# Fitting a minibinder to a MYB domain protein from Cornus florida

The surface covered by this binder is mostly helical and rich in lysine and arginine, with a few nonpolar side chains lying among the positive charges. It belongs to the L10-interacting MYB domain-containing protein-like of Cornus florida. The binder, a 67-residue minibinder, lays its first helix and the following loop across it.

Target sequence: MASQIADVEESALWSTQLERCFVDIMVEEVNKGNMPSGIFTSKCWKKIAEEFKNKTNHAYNVKQLKAKFNRLRTKHCEFSTLLNETTGFGWDAETNTVTADEETWQTYLRAHPNAKCFRKKGCENYKILGVLFNMSTATGQLHYASTQDPPNIDKE

Starting binder sequence: SSIDELEDRLYDLIENARYLIDVIIIFITDDDDDDEDELFRLISKLEKTIYEIIIVIEEIIRKRRQQ

Here is the predicted structure of the unmutated complex.
Amino acid sequence: MASQIADVEESALWSTQLERCFVDIMVEEVNKGNMPSGIFTSKCWKKIAEEFKNKTNHAYNVKQLKAKFNRLRTKHCEFSTLLNETTGFGWDAETNTVTADEETWQTYLRAHPNAKCFRKKGCENYKILGVLFNMSTATGQLHYASTQDPPNIDKE
Amino acid sequence: SSIDELEDRLYDLIENARYLIDVIIIFITDDDDDDEDELFRLISKLEKTIYEIIIVIEEIIRKRRQQ
Repeated sequence: MASQIADVEESALWSTQLERCFVDIMVEEVNKGNMPSGIFTSKCWKKIAEEFKNKTNHAYNVKQLKAKFNRLRTKHCEFSTLLNETTGFGWDAETNTVTADEETWQTYLRAHPNAKCFRKKGCENYKILGVLFNMSTATGQLHYASTQDPPNIDKE
Repeated sequence: SSIDELEDRLYDLIENARYLIDVIIIFITDDDDDDEDELFRLISKLEKTIYEIIIVIEEIIRKRRQQ
């Protein structure tokens, strides 16, 4: 019988489209105030999972979503470290391209081997992920009013 | 596949493996005691991913030696 379903799902456990949808759903919850201490409650995770299934027709369970959230946080942190704590790297946000000479890369990769993937392309969705993961999240600030804030207020 | 294509595939496979490890860790550390079959399916998927990583690394090495 037809076993036609072999689309490319295996090589795309988290396709670019699925990742962006997940990030957008989480950012909406942040904008509603549902991530006050940098984590989502179990109730919120269930809501995120329902919305993700409705929008993508992929029924990833909460454990899978939490794992992806952790992976996104790690990549955002690794790329932030590359951009903010090391001189010699340039980033073109429009093309998501990182530039540096070879000596800079070799020195950095000795201490941060996981960053090698950034030689080809920067962190996907980096600016949007900042809404979730920026510790100076005092973008929400202490009173949620003020700004002192250095982060991107015009972040998507 | 060119070496660049193999390296792109390698990075994707490594990311998949890291994701699977995180799912397994969450599965083990949650107080959910009922789905041993799901845990073994996750471990099997991770094992297959690791084998594919090994194959891709060997092919990259082979192509580099051939120039």

Every structure and every judgment of binding here comes from computation, not from experiment. Each mutant is made from the running best, initially the starting binder, and compared with it.

## 1. R18Y

With R18Y, predicted binding improves over the running best. Binder Arg18, on the first helix, lies against target Arg71 and hydrogen-bonds to target Asn114. Tyrosine preserves both interactions without placing a positive charge beside Arg71, so relief of repulsion is the likely source of the gain. R18Y is carried forward.

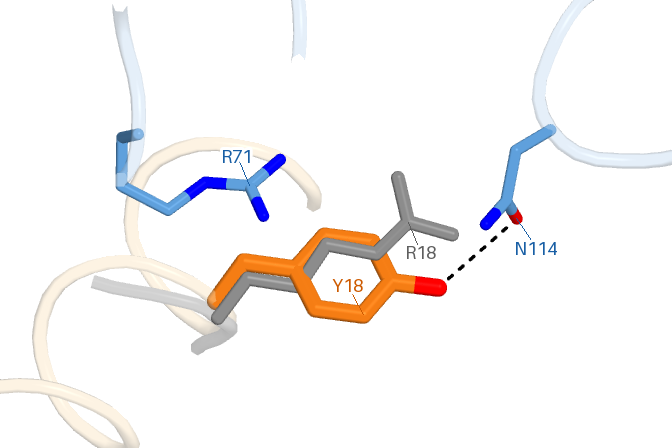
R18Y beside target Arg71 and Asn114, with the old side chain in gray, the new one in orange and target residues in blue. The close-ups each come from a single predicted structure, whose polar contacts are dashed; the description keeps to bonds found in a majority of the models.

## 2. V23L and F27Y

As a result of V23L and F27Y, the binder gains predicted affinity. On the first helix, Val23 touches target Gln64 and Ala67, and the longer leucine also reaches Lys63. One turn along, Tyr27 keeps the contact of phenylalanine with target Lys63 and adds a hydrogen bond to target Asn61, while binder Tyr19 loses touch with Gln64.

Fuller packing and the new hydroxyl could each help, but their contributions cannot be separated. Both substitutions join R18Y in the running best.

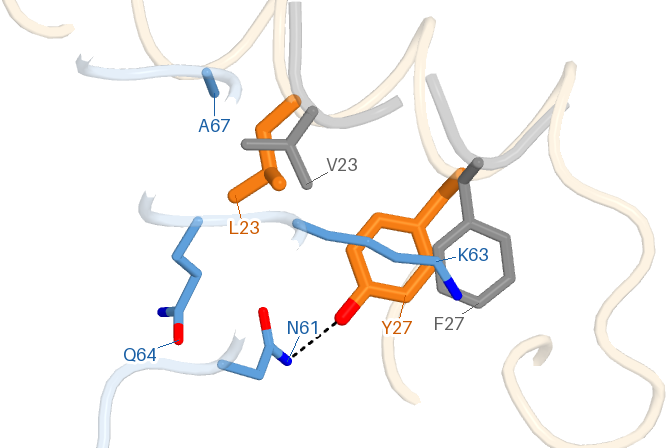
V23L and F27Y with target Asn61, Lys63, Gln64 and Ala67.

## 3. D30E and D32E

As a variant of the running best, the mutant with D30E and D32E is predicted to be a weaker binder. Both loop residues keep their charge and grow by one methylene. Position 30 trades contact with target Lys63 for a salt bridge to target Lys66, while position 32 gives up its salt bridge to Lys63 and finds no lasting partner. Releasing Lys63 at both positions may cost more than the new bridge returns. The pair is dropped.

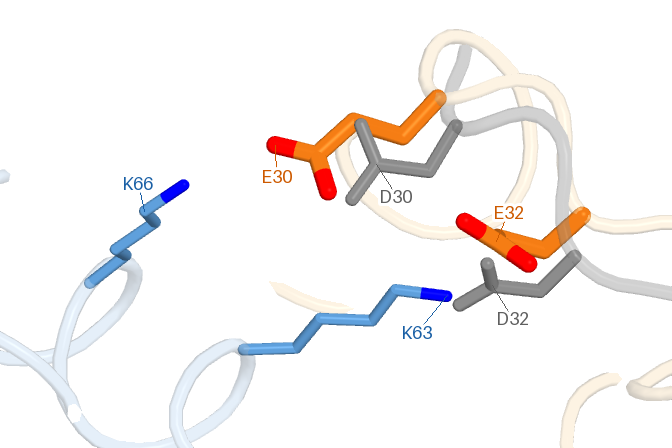
D30E and D32E with target Lys63 and Lys66.

## 4. E15D and K48A

Introduced together, E15D and K48A are a setback for modelled binding. Glu15, on the first helix, forms salt bridges with target Arg71 and Lys75, whereas the shorter aspartate here engages only Arg71. On the second helix, Lys48 grazes target Asp7 and Glu10, and alanine merely brushes target Val8. The lost Lys75 bridge is a plausible cause, though this mutant cannot exclude a role for position 48. Neither substitution is kept.

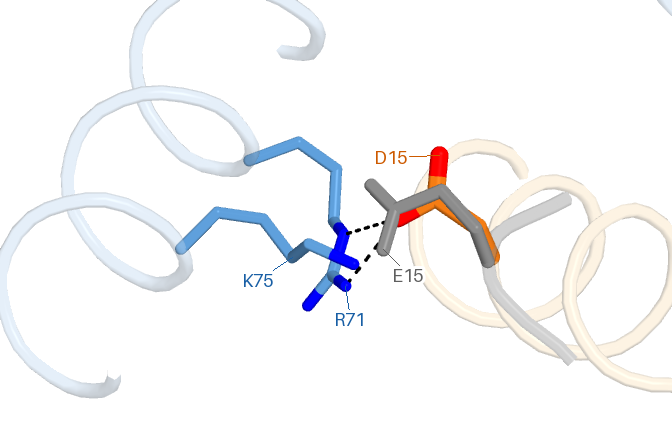
E15D with target Arg71 and Lys75.

## 5. D32E

With D32E alone, predicted binding holds steady versus the running best. The binder loop again loses its salt bridge to target Lys63, and Glu32 makes no persistent contact. That bridge seems dispensable by itself, as is often true of charge pairs exposed to water. Asp32 stays.

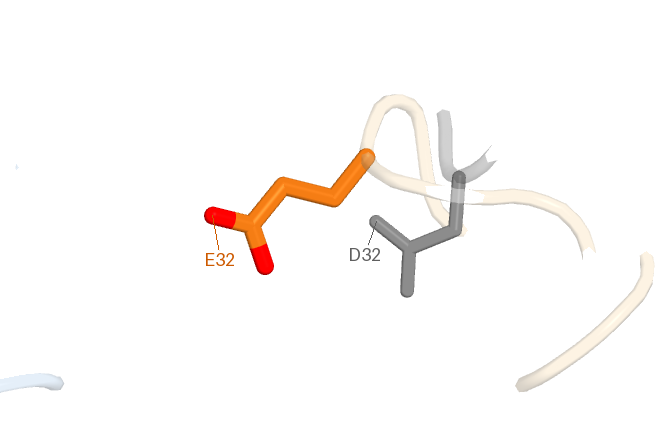
D32E, with the old binder laid onto the new pose and no target residue near enough to draw.

## 6. E15D

As a result of E15D alone, predicted affinity is lost. This time Asp15 retains the salt bridges to target Arg71 and Lys75 and rests against Arg71. Elsewhere, however, binder Tyr11 leaves target Lys116, and binder Tyr18 loses its hydrogen bond to target Asn114. One reading is that the shorter acid reaches its partners only through a shift that disturbs neighboring contacts. Glu15 is retained.

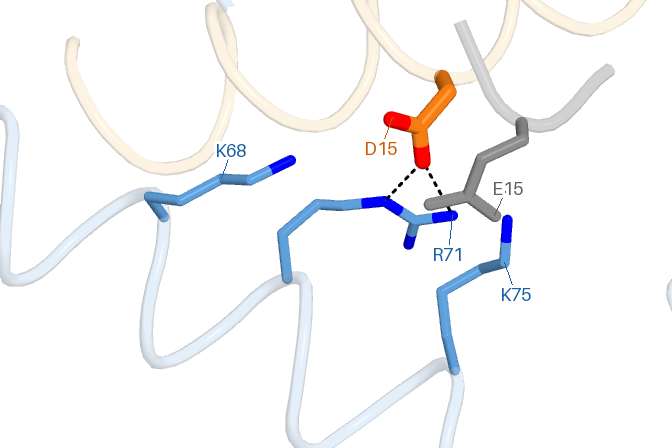
E15D with target Lys68, Arg71 and Lys75.

## 7. D30E

The D30E variant is predicted to bind about as well as the running best. In the binder loop, contact with target Lys63 again gives way to a salt bridge with target Lys66. Thus D30E and D32E are each tolerated alone but unfavorable together, perhaps because either aspartate can hold the loop near Lys63. Asp30 stays.

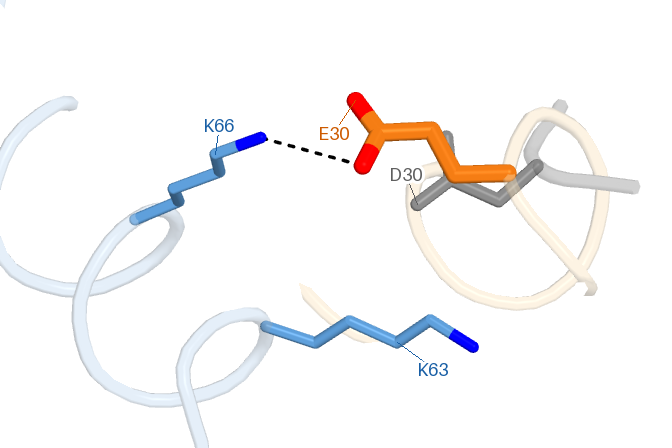
D30E with target Lys63 and Lys66.

## 8. Y11D

Introduced into this binder, Y11D is a neutral change for computed binding. Tyr11, on the first helix, lies across target Lys116, Cys117 and Lys120. Aspartate touches only Cys117, while binder Tyr19 gains contact with target Arg71. That new contact, or a negative charge near the lysines, may offset the loss of the ring. The running best keeps Tyr11.

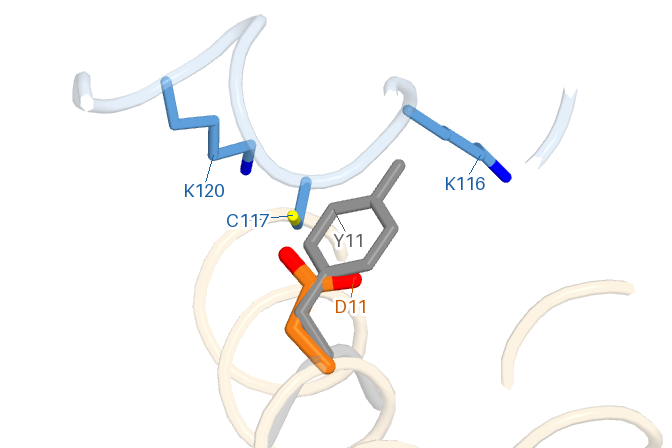
Y11D with target Lys116, Cys117 and Lys120.

## 9. L23F and D30E

With L23F and D30E, predicted binding deteriorates sharply. Phe23 meets the same target residues as leucine, namely Lys63, Gln64 and Ala67, and Glu30 makes its familiar switch from Lys63 to Lys66. Binder Tyr27 loses its hydrogen bond to target Asn61, and binder Tyr11 parts from target Lys116.

Since D30E alone is neutral, suspicion falls on the bulky phenyl ring, which may wedge the helix out of position. An effect of the combination remains possible, and both substitutions are discarded.

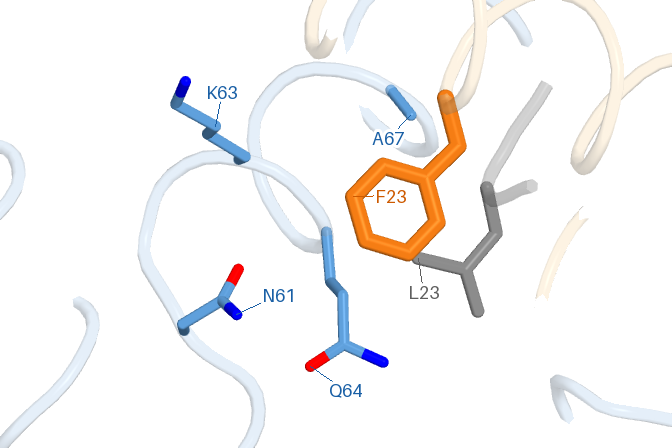
L23F with target Asn61, Lys63, Gln64 and Ala67.

## 10. I26E

As a result of I26E, a great deal of predicted affinity is lost. Ile26, late in the first helix, sits against target Lys63, Lys66 and Ala67. Glutamate still touches the lysines, but forms no salt bridge and loses Ala67. Lysine has a long hydrocarbon stem beneath its charge, and these stems probably join the alanine in a nonpolar patch that suits an acid poorly. Ile26 is retained.

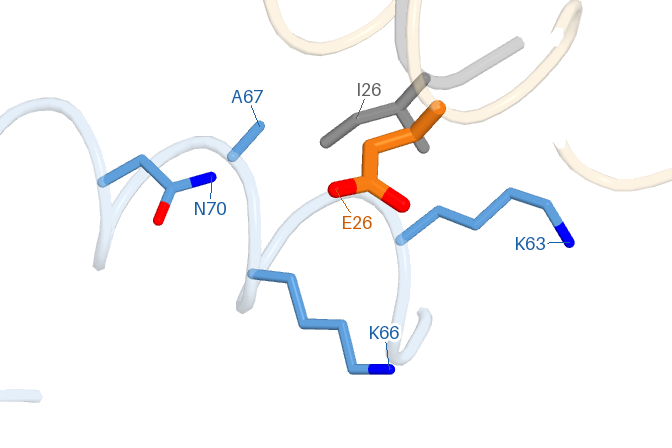
I26E with target Lys63, Lys66, Ala67 and Asn70.

## 11. D12E and E15D

The mutant carrying D12E and E15D is expected to be a weaker binder than the running best. Position 12, on the first helix, has no stable target contact with either side chain. Asp15 lies against target Arg71 and pairs with its charge, but the bridge to Lys75 is gone. The outcome resembles that of E15D alone, suggesting that D12E offers no rescue. Neither is carried forward.

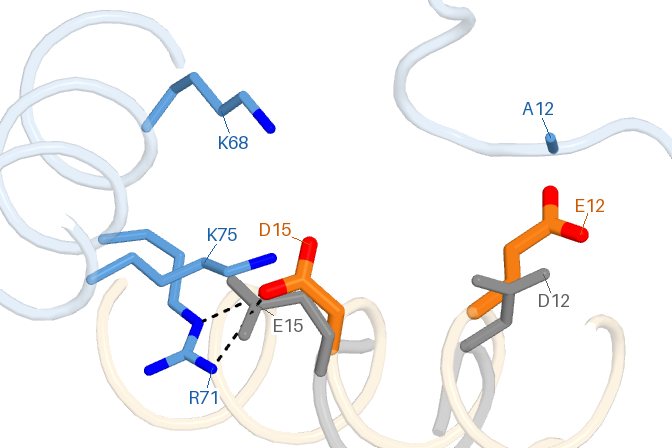
E15D and D12E with target Ala12, Lys68, Arg71 and Lys75.

## 12. D22M

Introduced into the first helix, D22M is a setback for predicted binding. Asp22 touches target Ala67, and methionine extends to Asn70 as well. Binder Asn16 gains a hydrogen bond to the backbone of target Leu13, while binder Tyr11 loses target Lys116. These contacts do not readily explain the decline, though removing a negative charge from beside so basic a surface may contribute. Asp22 stays.

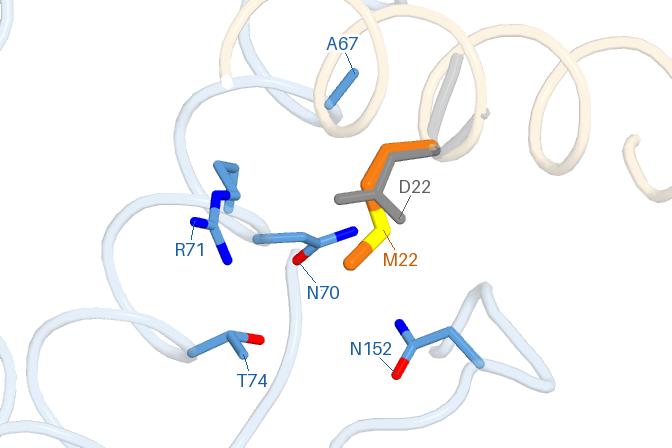
D22M, with the old binder laid onto the new pose, near target Ala67, Asn70, Arg71, Thr74 and Asn152.

## 13. Y19W

With Y19W, modelled binding deteriorates versus the running best. Tyr19, midway along the first helix, nestles among target Leu13, Trp14, Ala67 and Lys68 and hydrogen-bonds to Trp14. Tryptophan gives up that bond and the Leu13 contact, instead reaching target Tyr60 and Gln64 and bonding to the Gln64 backbone. The new interactions apparently do not make up for the fit of the smaller phenol ring. Tyr19 is kept.

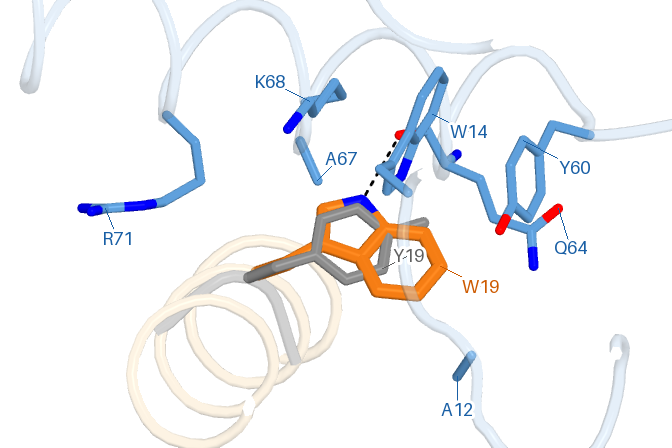
Y19W with target Trp14, Tyr60, Gln64, Ala67 and Lys68 among the surrounding residues.

## 14. E15D and N16A

As a result of E15D and N16A, predicted affinity falls steeply. Asp15 bridges to target Arg71 but not Lys75, and its neighbor at position 16 only skims target Leu13, whether as asparagine or alanine. As with E15D alone, binder Tyr11 loses target Lys116 and binder Tyr18 loses its bond to target Asn114. The larger drop hints that Asn16 matters in this setting, but the contacts do not show why. The pair is dropped.

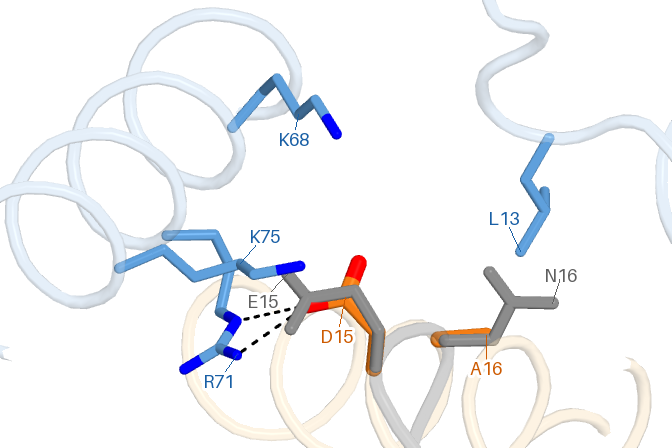
E15D and N16A with target Leu13, Lys68, Arg71 and Lys75.

## 15. Y11W

As a variant of the running best, Y11W is predicted to be about equally effective. Tryptophan covers target Lys116 and Cys117 but lacks the contact that tyrosine makes with Lys120. With both a small acid and a large aromatic tolerated, binder position 11 appears permissive. Tyr11 remains.

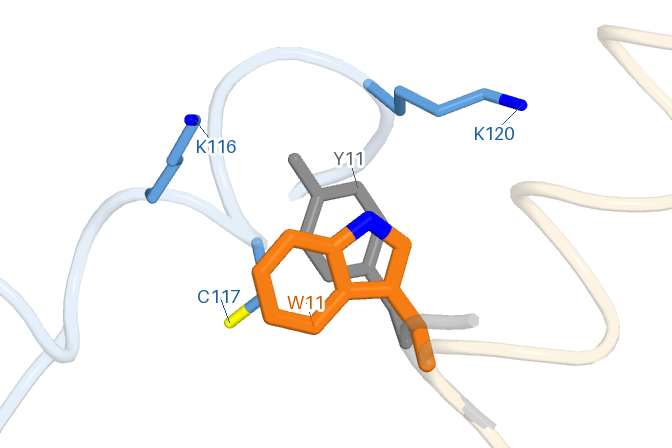
Y11W with target Lys116, Cys117 and Lys120.

## 16. R41K

Introduced into the second helix, R41K is neutral for predicted binding. Neither arginine nor lysine keeps hold of any target residue, and the charge is conserved, so the interface presumably feels little difference. The substitution is not adopted.

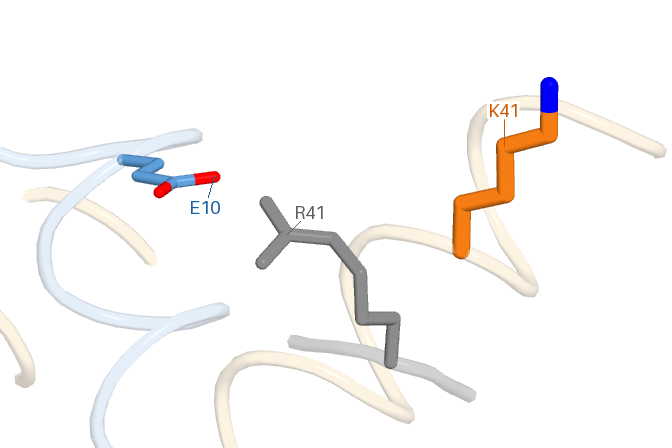
R41K with target Glu10.

## 17. D12E and I26L

With D12E and I26L, computed binding holds steady. Binder position 12 still has no regular partner, while Leu26 takes over the contacts of isoleucine with target Lys63, Lys66 and Ala67. Binder Asp33 also comes to rest on Lys63. Set beside I26E, this suggests that nonpolar character matters more at position 26 than the exact branching. The running best is unchanged.

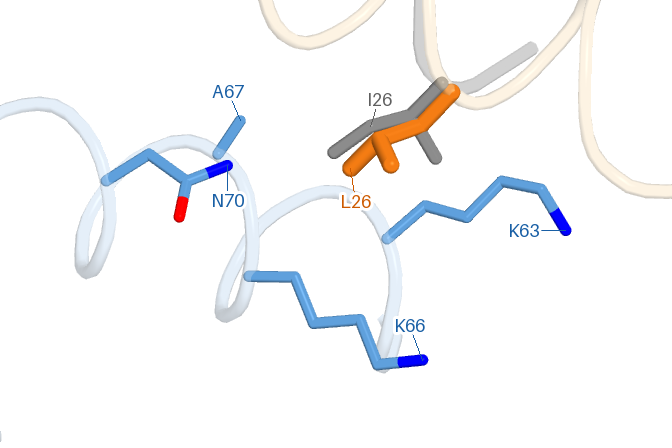
I26L with target Lys63, Lys66, Ala67 and Asn70.

## The resulting design and what the target wants

The best design overall is mutant 2, which carries R18Y, V23L and F27Y. It is predicted to bind far better than the starting binder, and its interface is modelled with confidence.

Final binder sequence: SSIDELEDRLYDLIENAYYLIDLIIIYITDDDDDDEDELFRLISKLEKTIYEIIIVIEEIIRKRRQQ

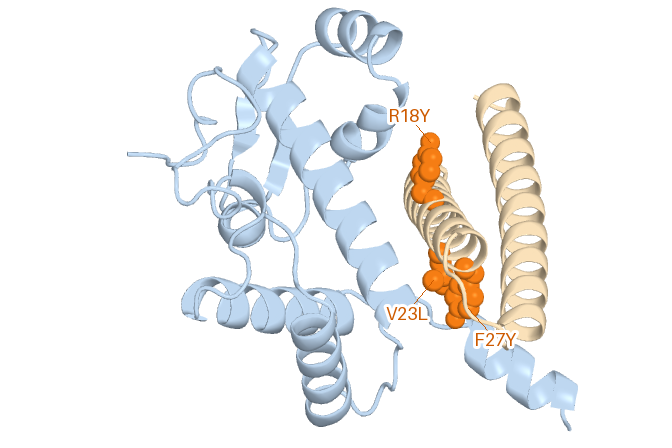
The whole final complex, with the target in pale blue, the binder in pale orange and side chains that differ from the start as orange spheres.

The predictions favor a binder whose first helix carries the interface, with uncharged side chains at most of its central contacts. Medium-sized aliphatic residues suit the patch around target Lys63 and Ala67: leucine at binder position 23, and isoleucine or leucine at 26. Tyrosine combines packing with hydrogen bonding at position 18 (to target Asn114), position 19 (to target Trp14) and position 27 (to target Asn61), although the gain from Leu23 and Tyr27 is seen only as a pair.

Around these, the predictions favor well-placed acids. Binder position 15 needs the length of glutamate opposite target Arg71 and Lys75, and position 22 does better with aspartate than methionine. In the loop, at least one of Asp30 and Asp32 is best left near target Lys63. Binder Asp4 and Asp8 pair with target Lys120, though no mutant tests them, while positions 11 and 41 accept the substitutions tried.

The models argue against arginine at position 18, a shortened acid at 15, tryptophan at 19, glutamate at 26 and, probably, an aromatic ring at 23. Even on this positively charged surface, they favor an acid only where its length and surroundings suit it.